Scientist: The target is a DUF6455 domain-containing protein from Hoeflea: MSVLDIFSRLTQQADLMDAMMKKLGVADEMWKLPDHAGVLRRAANRCLMCDRPDACEHWLANEANPDEAPGFCRNHDLFERVLENMENEAQPVT

The starting binder is a nanobody, numbered sequentially along its chain: QWQLVESGGGLVQAGGSLRLSCTASGFSHILSNMGWYRQTAGNEREWVAFINRFFVSIYADSVKGRFTISRDNAKNTVYLQMNSLKPEDTAVYYCAAEEGFGNPDIHWGQGTPVTVSS

Every structure and outcome here is a computed prediction, and none is a measurement.

Does predicted binding survive the binder replacement Gly100→Lys intact?

Colleague: Yes, it is about the same. Gly100, in CDR3, only grazes the target's Asp15, and lysine finds no lasting partner despite that nearby negative charge. The binder's Asn52 and Phe101 lose their packing against target Ala14 and Asp18, at no evident cost. The starting design remains our reference, the best so far.

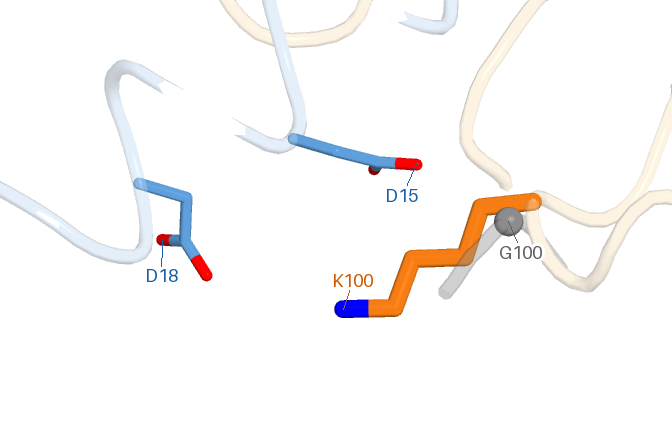
Gly100→Lys, with the old side chain in gray, the new one in orange, and target Asp15 and Asp18 in blue. Dashes in these pictures mark polar contacts in a single prediction; the discussion ignores those that don't recur across predictions.

Scientist: Can the mutant with Phe54→Ala and Phe55→Glu out-bind the reference?

Colleague: No, it is predicted to fall far short. In the reference's CDR2, Phe54 lies against target Ala14, Met17, Asp18, Met21, Trp31, Leu40 and Ala44, while Phe55 covers target Trp31, His36, Ala37, Leu40 and Arg41. The mutant cannot be placed reliably on the target. Stripping two rings from a largely hydrophobic surface is the likely cause, though their shares cannot be separated.

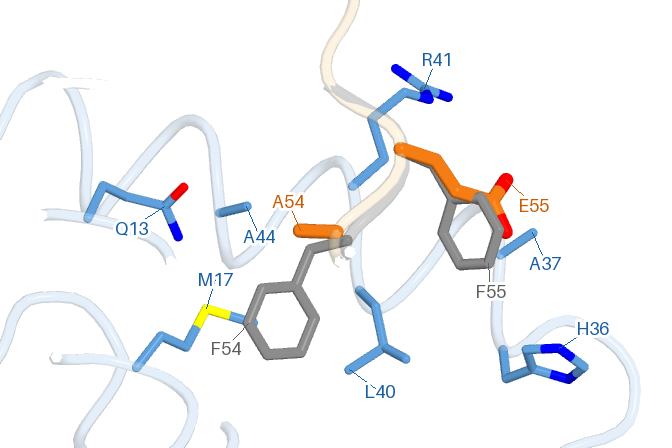
Phe54→Ala and Phe55→Glu laid onto the reference's pose, near target Met17, His36, Ala37, Leu40 and Arg41.

Scientist: Is binding worse or better with Phe54→Glu alone?

Colleague: Far worse in the prediction, again with no trustworthy binding geometry. Glutamate would put a negative charge among the target's methionines and beside its Asp18, probably giving up both nonpolar packing and its own hydration. Phe54 stays.

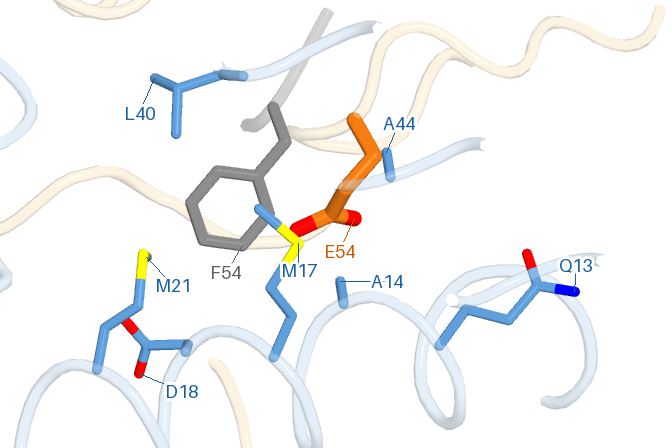
Phe54→Glu, with target Ala14, Met17, Asp18, Met21 and Leu40.

Scientist: What is the expected affinity change for Val56→Leu?

Colleague: An increase. At this CDR2 position valine reaches only the target's Leu10, whereas leucine also meets its Ala44, Asn45 and Leu48. One extra carbon seems to let the side chain bridge two helical stretches. Some packing goes elsewhere, including that of the binder's Phe54 on target Ala44, but this mutant becomes the reference.

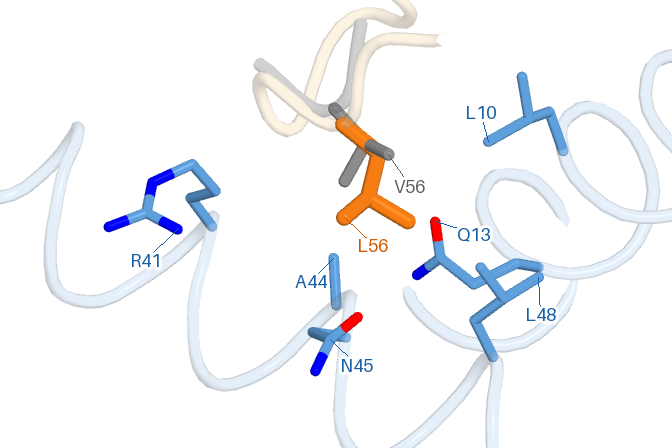
Val56→Leu, with target Leu10, Ala44, Asn45 and Leu48.

Scientist: Do Phe54→Tyr and Leu56→His together make the binder stick better?

Colleague: No, they make predicted binding much worse, and no dependable complex emerges. Tyrosine would bring a hydroxyl into the patch around target Met17, Met21 and Leu40, and histidine a polar ring between target Leu10 and Leu48. Either could be costly to bury, so neither takes the blame alone. The reference stands.

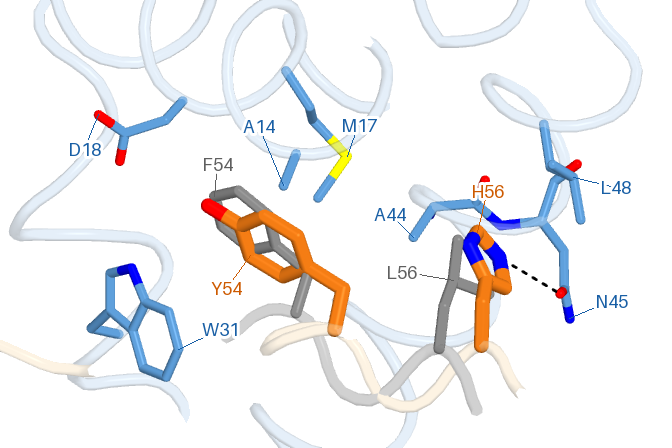
Phe54→Tyr and Leu56→His, with target Met17, Trp31, Ala44 and Leu48.

Scientist: Is the effect of Asn33→Ala with Ile58→Glu on affinity positive, negative, or null?

Colleague: Positive, as computed. In CDR1, Asn33 hydrogen-bonds to target Thr11, and alanine instead rests against target Phe7. In CDR2, Glu58 keeps isoleucine's contacts with target Ile6 and Leu10 but loses Phe7. The binder's Ser32 now touches target Thr11 and hydrogen-bonds to Asp15, while the binder's Arg53 loses its salt bridge to that aspartate. A smaller residue 33 may let CDR1 settle closer, but this pair does not isolate either replacement. Both enter the new reference.

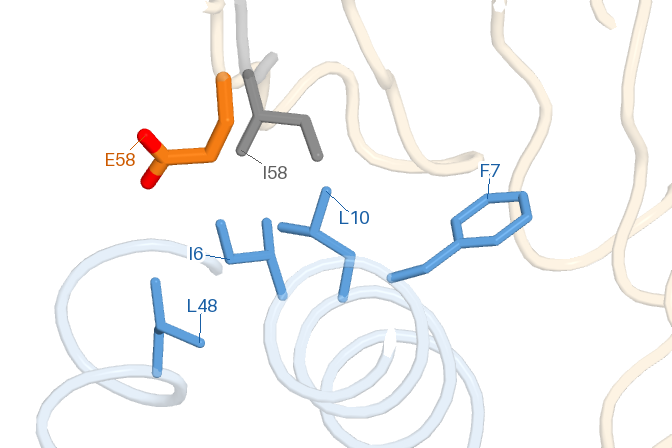
Ile58→Glu, with target Ile6, Phe7, Leu10 and Leu48.

Scientist: Does binding survive Glu98→Ala intact?

Colleague: Yes, it is predicted to stay about level. Glu98, in CDR3, contacts target Phe7 and Thr11 and hydrogen-bonds to the latter. Alanine keeps only Phe7, and the binder's Ser32 also comes off Thr11. That hydrogen bond apparently adds little net benefit, perhaps because water serves glutamate equally well. The reference keeps Glu98.

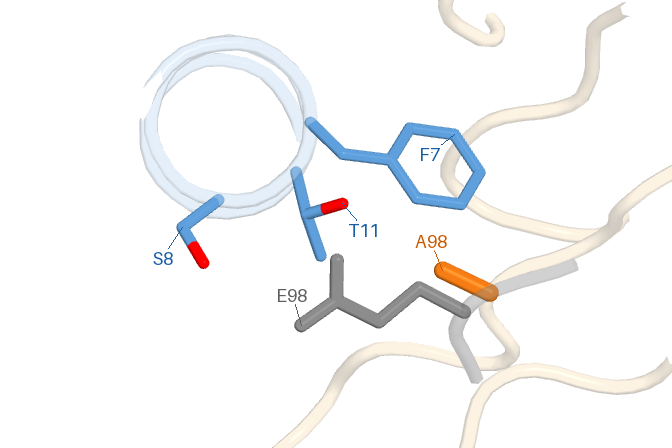
Glu98→Ala, with target Phe7, Ser8 and Thr11.

Scientist: Can the Ser32→Val mutant out-bind the reference?

Colleague: No, its modelled binding is weaker. Valine still touches target Thr11 from CDR1, but has no hydroxyl for the hydrogen bond to target Asp15. The binder also loses the bond from its Glu98 to Thr11 and the packing of its Arg53 on target Ala14. These losses together may explain the drop, and serine stays.

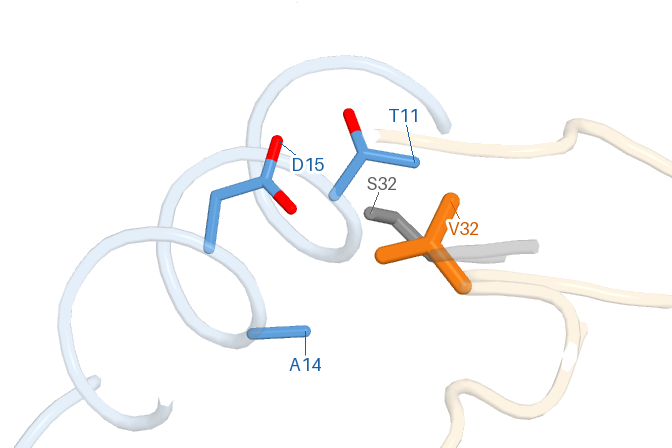
Ser32→Val, with target Thr11, Ala14 and Asp15.

Scientist: Is binding worse or better with Glu58→Ile and Glu98→Ala together?

Colleague: Better, by prediction, and this becomes the reference. The restored Ile58 contacts target Ile6, where glutamate also reached Leu10, and Ala98 again keeps target Phe7 while giving up Thr11. The binder's Trp47 gains a hydrogen bond to the backbone of target Met1, and its Trp108 takes over target Val3 from its Tyr37 and Trp47, although its Ser32 lets go of target Asp15. Since Glu98→Ala alone is neutral, isoleucine probably supplies the gain, at least alongside Ala98, by suiting a nonpolar neighbor better than a carboxylate does. That also hints that Ala33 drives the earlier improvement.

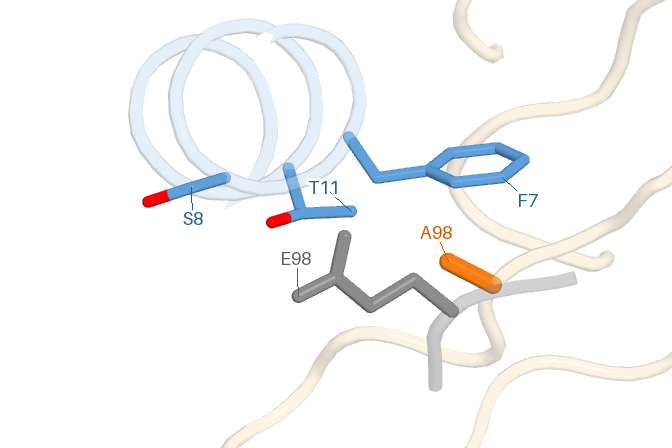
Glu98→Ala in the double mutant, with target Phe7, Ser8 and Thr11.

Scientist: What affinity change is expected for Ile51→Phe with Ala97→Val?

Colleague: A large decrease. Before and after, position 51 in CDR2 only brushes target Leu10, and position 97 in CDR3 only brushes target Phe7. The bond from binder Trp47 to target Met1 goes, but the contacts do not explain so large a drop. The bulkier side chains might disturb the nanobody's own packing. Neither is kept.

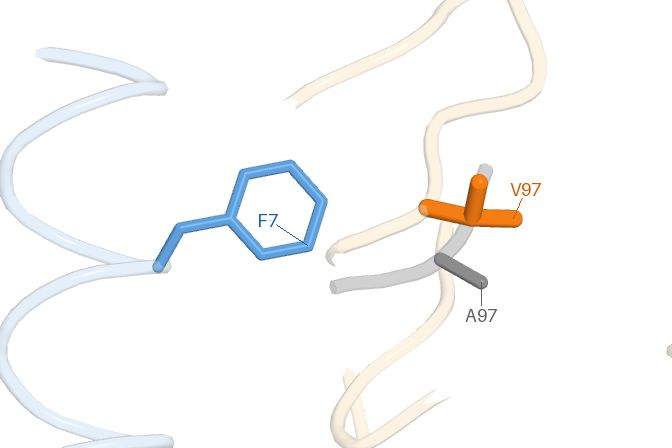
Ala97→Val, with target Phe7.

Scientist: Does Phe55→Ile make the binder stick better?

Colleague: No, computed binding is far worse. The phenylalanine spreads across target Trp31, Ala37, Leu40 and Arg41, while isoleucine scarcely reaches Arg41. The backbone hydrogen bond between binder Phe54 and target Arg41 disappears too. Being hydrophobic seems insufficient here without the reach and flat face of the ring, so Phe55 stays.

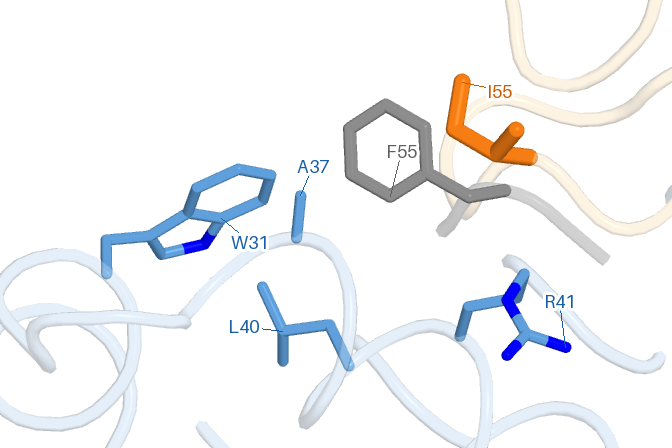
Phe55→Ile, with target Trp31, Ala37, Leu40 and Arg41.

Scientist: Is the effect of Phe50→Leu with Arg53→Tyr positive, negative, or null?

Colleague: Essentially null for predicted affinity. Both sit in CDR2. Leu50 keeps target Ile6 and Phe7 and trades Val3 for Leu10. Tyr53 gives up arginine's salt bridges to target Asp15 and Asp18 and leans on target Trp31. The binder's Phe55 loses some packing, while its Ser32 regains the bond to Asp15. Gains and losses may cancel, and the reference is unchanged.

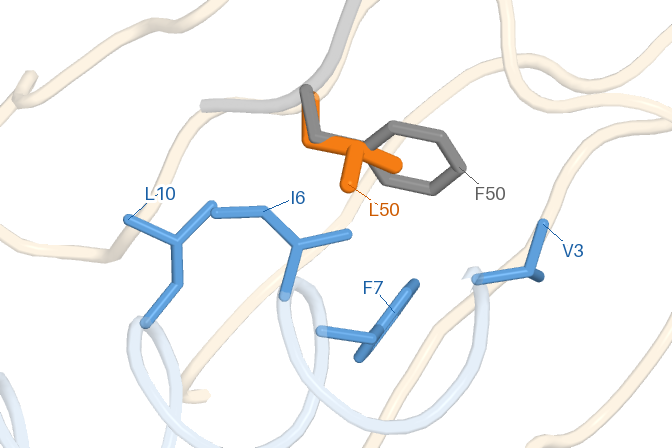
Phe50→Leu, with target Val3, Ile6, Phe7 and Leu10.

Scientist: Does binding survive Arg53→Phe with Ala96→Ser?

Colleague: Yes, it is modelled as roughly intact. Phe53 likewise leaves the target's aspartates for its Trp31. In CDR3, Ala96 touches target Phe7, whereas serine makes no consistent contact. Two mutants now lack the Arg53 salt bridges without evident harm, suggesting that aromatic packing can stand in for them. The reference stays as it is.

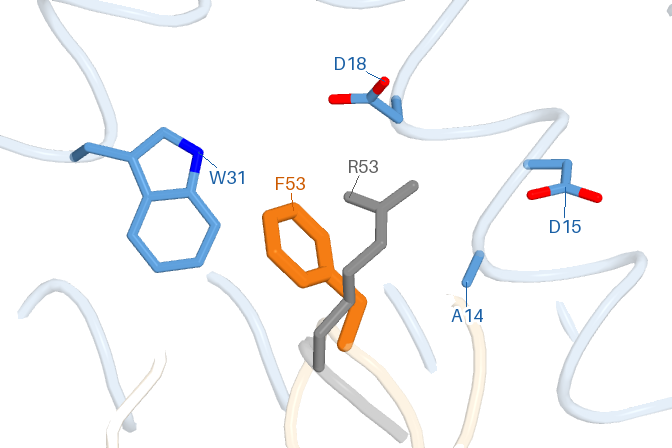
Arg53→Phe, with target Ala14, Asp15, Asp18 and Trp31.

Scientist: Can the mutant with Leu56→Asp and Gly102→Val out-bind the reference?

Colleague: No, it is expected to fall far short. Leu56 nestles among target Leu10, Gln13, Ala44, Asn45 and Leu48, a site that aspartate only skims, and the binder's Asn52 loses its hydrogen bond to Gln13. Position 102, in CDR3, hardly meets target Asp15 as either residue. A short, charged side chain between the target's leucines is the likelier cause, though Val102 could contribute. Neither is carried forward.

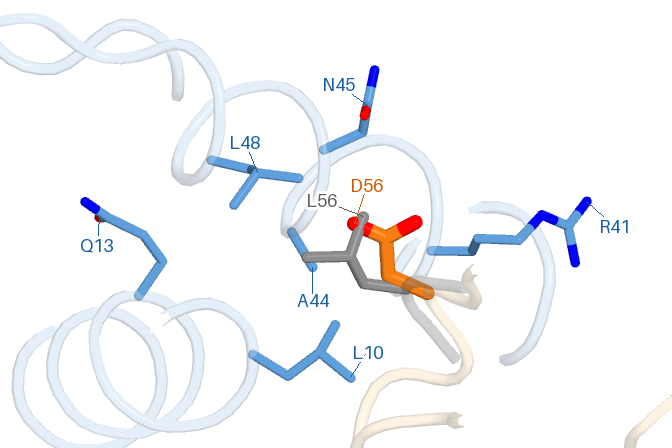
Leu56→Asp, with target Leu10, Gln13, Ala44, Asn45 and Leu48.

Scientist: Is binding worse or better with Ala33→Tyr?

Colleague: Much worse, as predicted. Alanine fits against target Phe7 and Leu10, while tyrosine contacts Thr11 instead. The binder's Ser32 loses that threonine, and its Trp47 loses target Met1 and Ile6. There is probably too little room for a ring so close to the helix, and Ala33 stays.

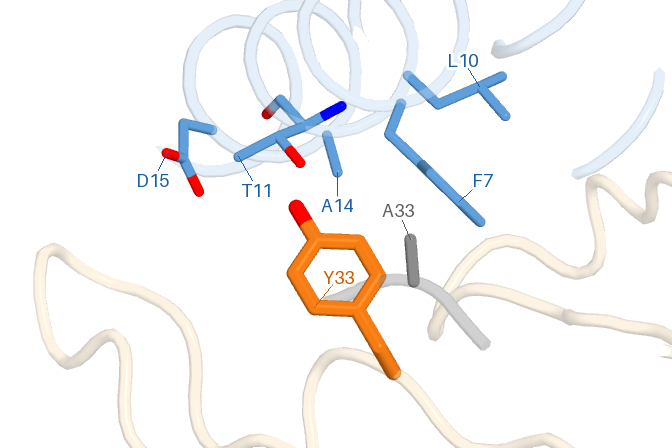
Ala33→Tyr, with target Phe7, Leu10, Thr11, Ala14 and Asp15.

Scientist: What is the expected affinity change for Leu56→Thr?

Colleague: A large decrease. Threonine retains target Leu10 but loses Gln13, Ala44, Asn45 and Leu48. Nearby, binder Phe54 loses its backbone bond to target Arg41, and binder Phe55 comes off target Leu40. Like valine, threonine appears too short to span the site, and its hydroxyl may add a penalty for burial. The reference keeps leucine.

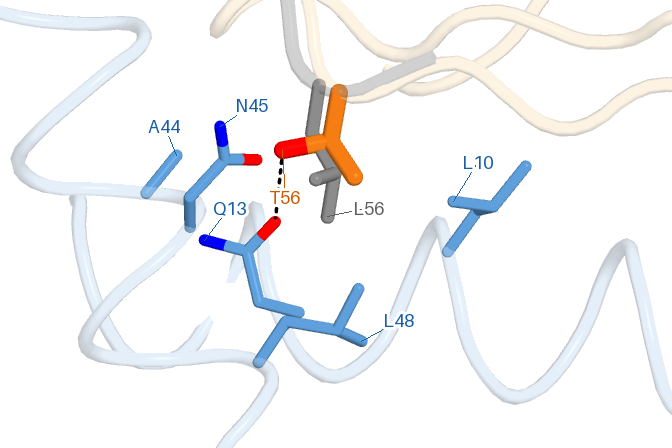
Leu56→Thr, with target Leu10, Gln13, Ala44, Asn45 and Leu48.

Scientist: Which design comes out best overall?

Colleague: The one that differs from the start by Asn33→Ala, Val56→Leu and Glu98→Ala. It is predicted to bind far better than the start, with a confidently modelled interface. Its sequence is: QWQLVESGGGLVQAGGSLRLSCTASGFSHILSAMGWYRQTAGNEREWVAFINRFFLSIYADSVKGRFTISRDNAKNTVYLQMNSLKPEDTAVYYCAAAEGFGNPDIHWGQGTPVTVSS

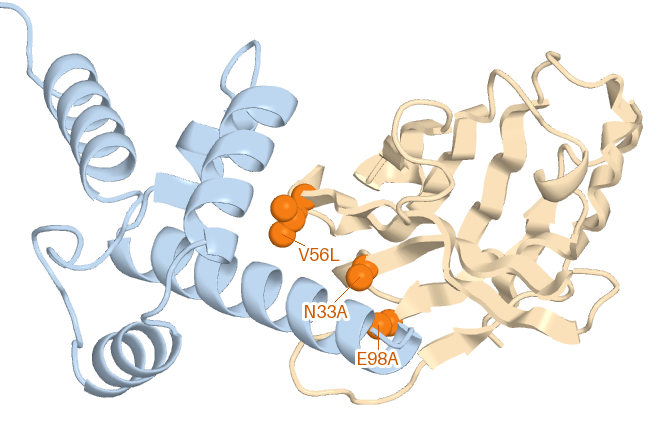
The whole final complex, with the target in pale blue, the binder in pale orange, and the binder's Ala33, Leu56 and Ala98 side chains as orange spheres.

Scientist: What does this target want from a binder?

Colleague: The predictions favor a hydrophobic CDR2 pressed against its helices. Binder positions 54 and 55 do best as phenylalanines, covering the surface around target Met17, Met21, Trp31 and Leu40. Position 56 favors leucine, long enough to link target Leu10 with Ala44 and Leu48. Around target Ile6 and Phe7, the favored combination is a small alanine at binder position 33 and a nonpolar isoleucine at 58, with alanine sufficient at 98. Serine is preferred to valine at 32, near target Asp15.

Binder positions 50, 53, 96 and 100 look more forgiving of the replacements tried. The predictions argue against charged or polar side chains at 54 and 56, losing the ring at 55, a bulky residue at 33, and enlarging 51 and 97 together.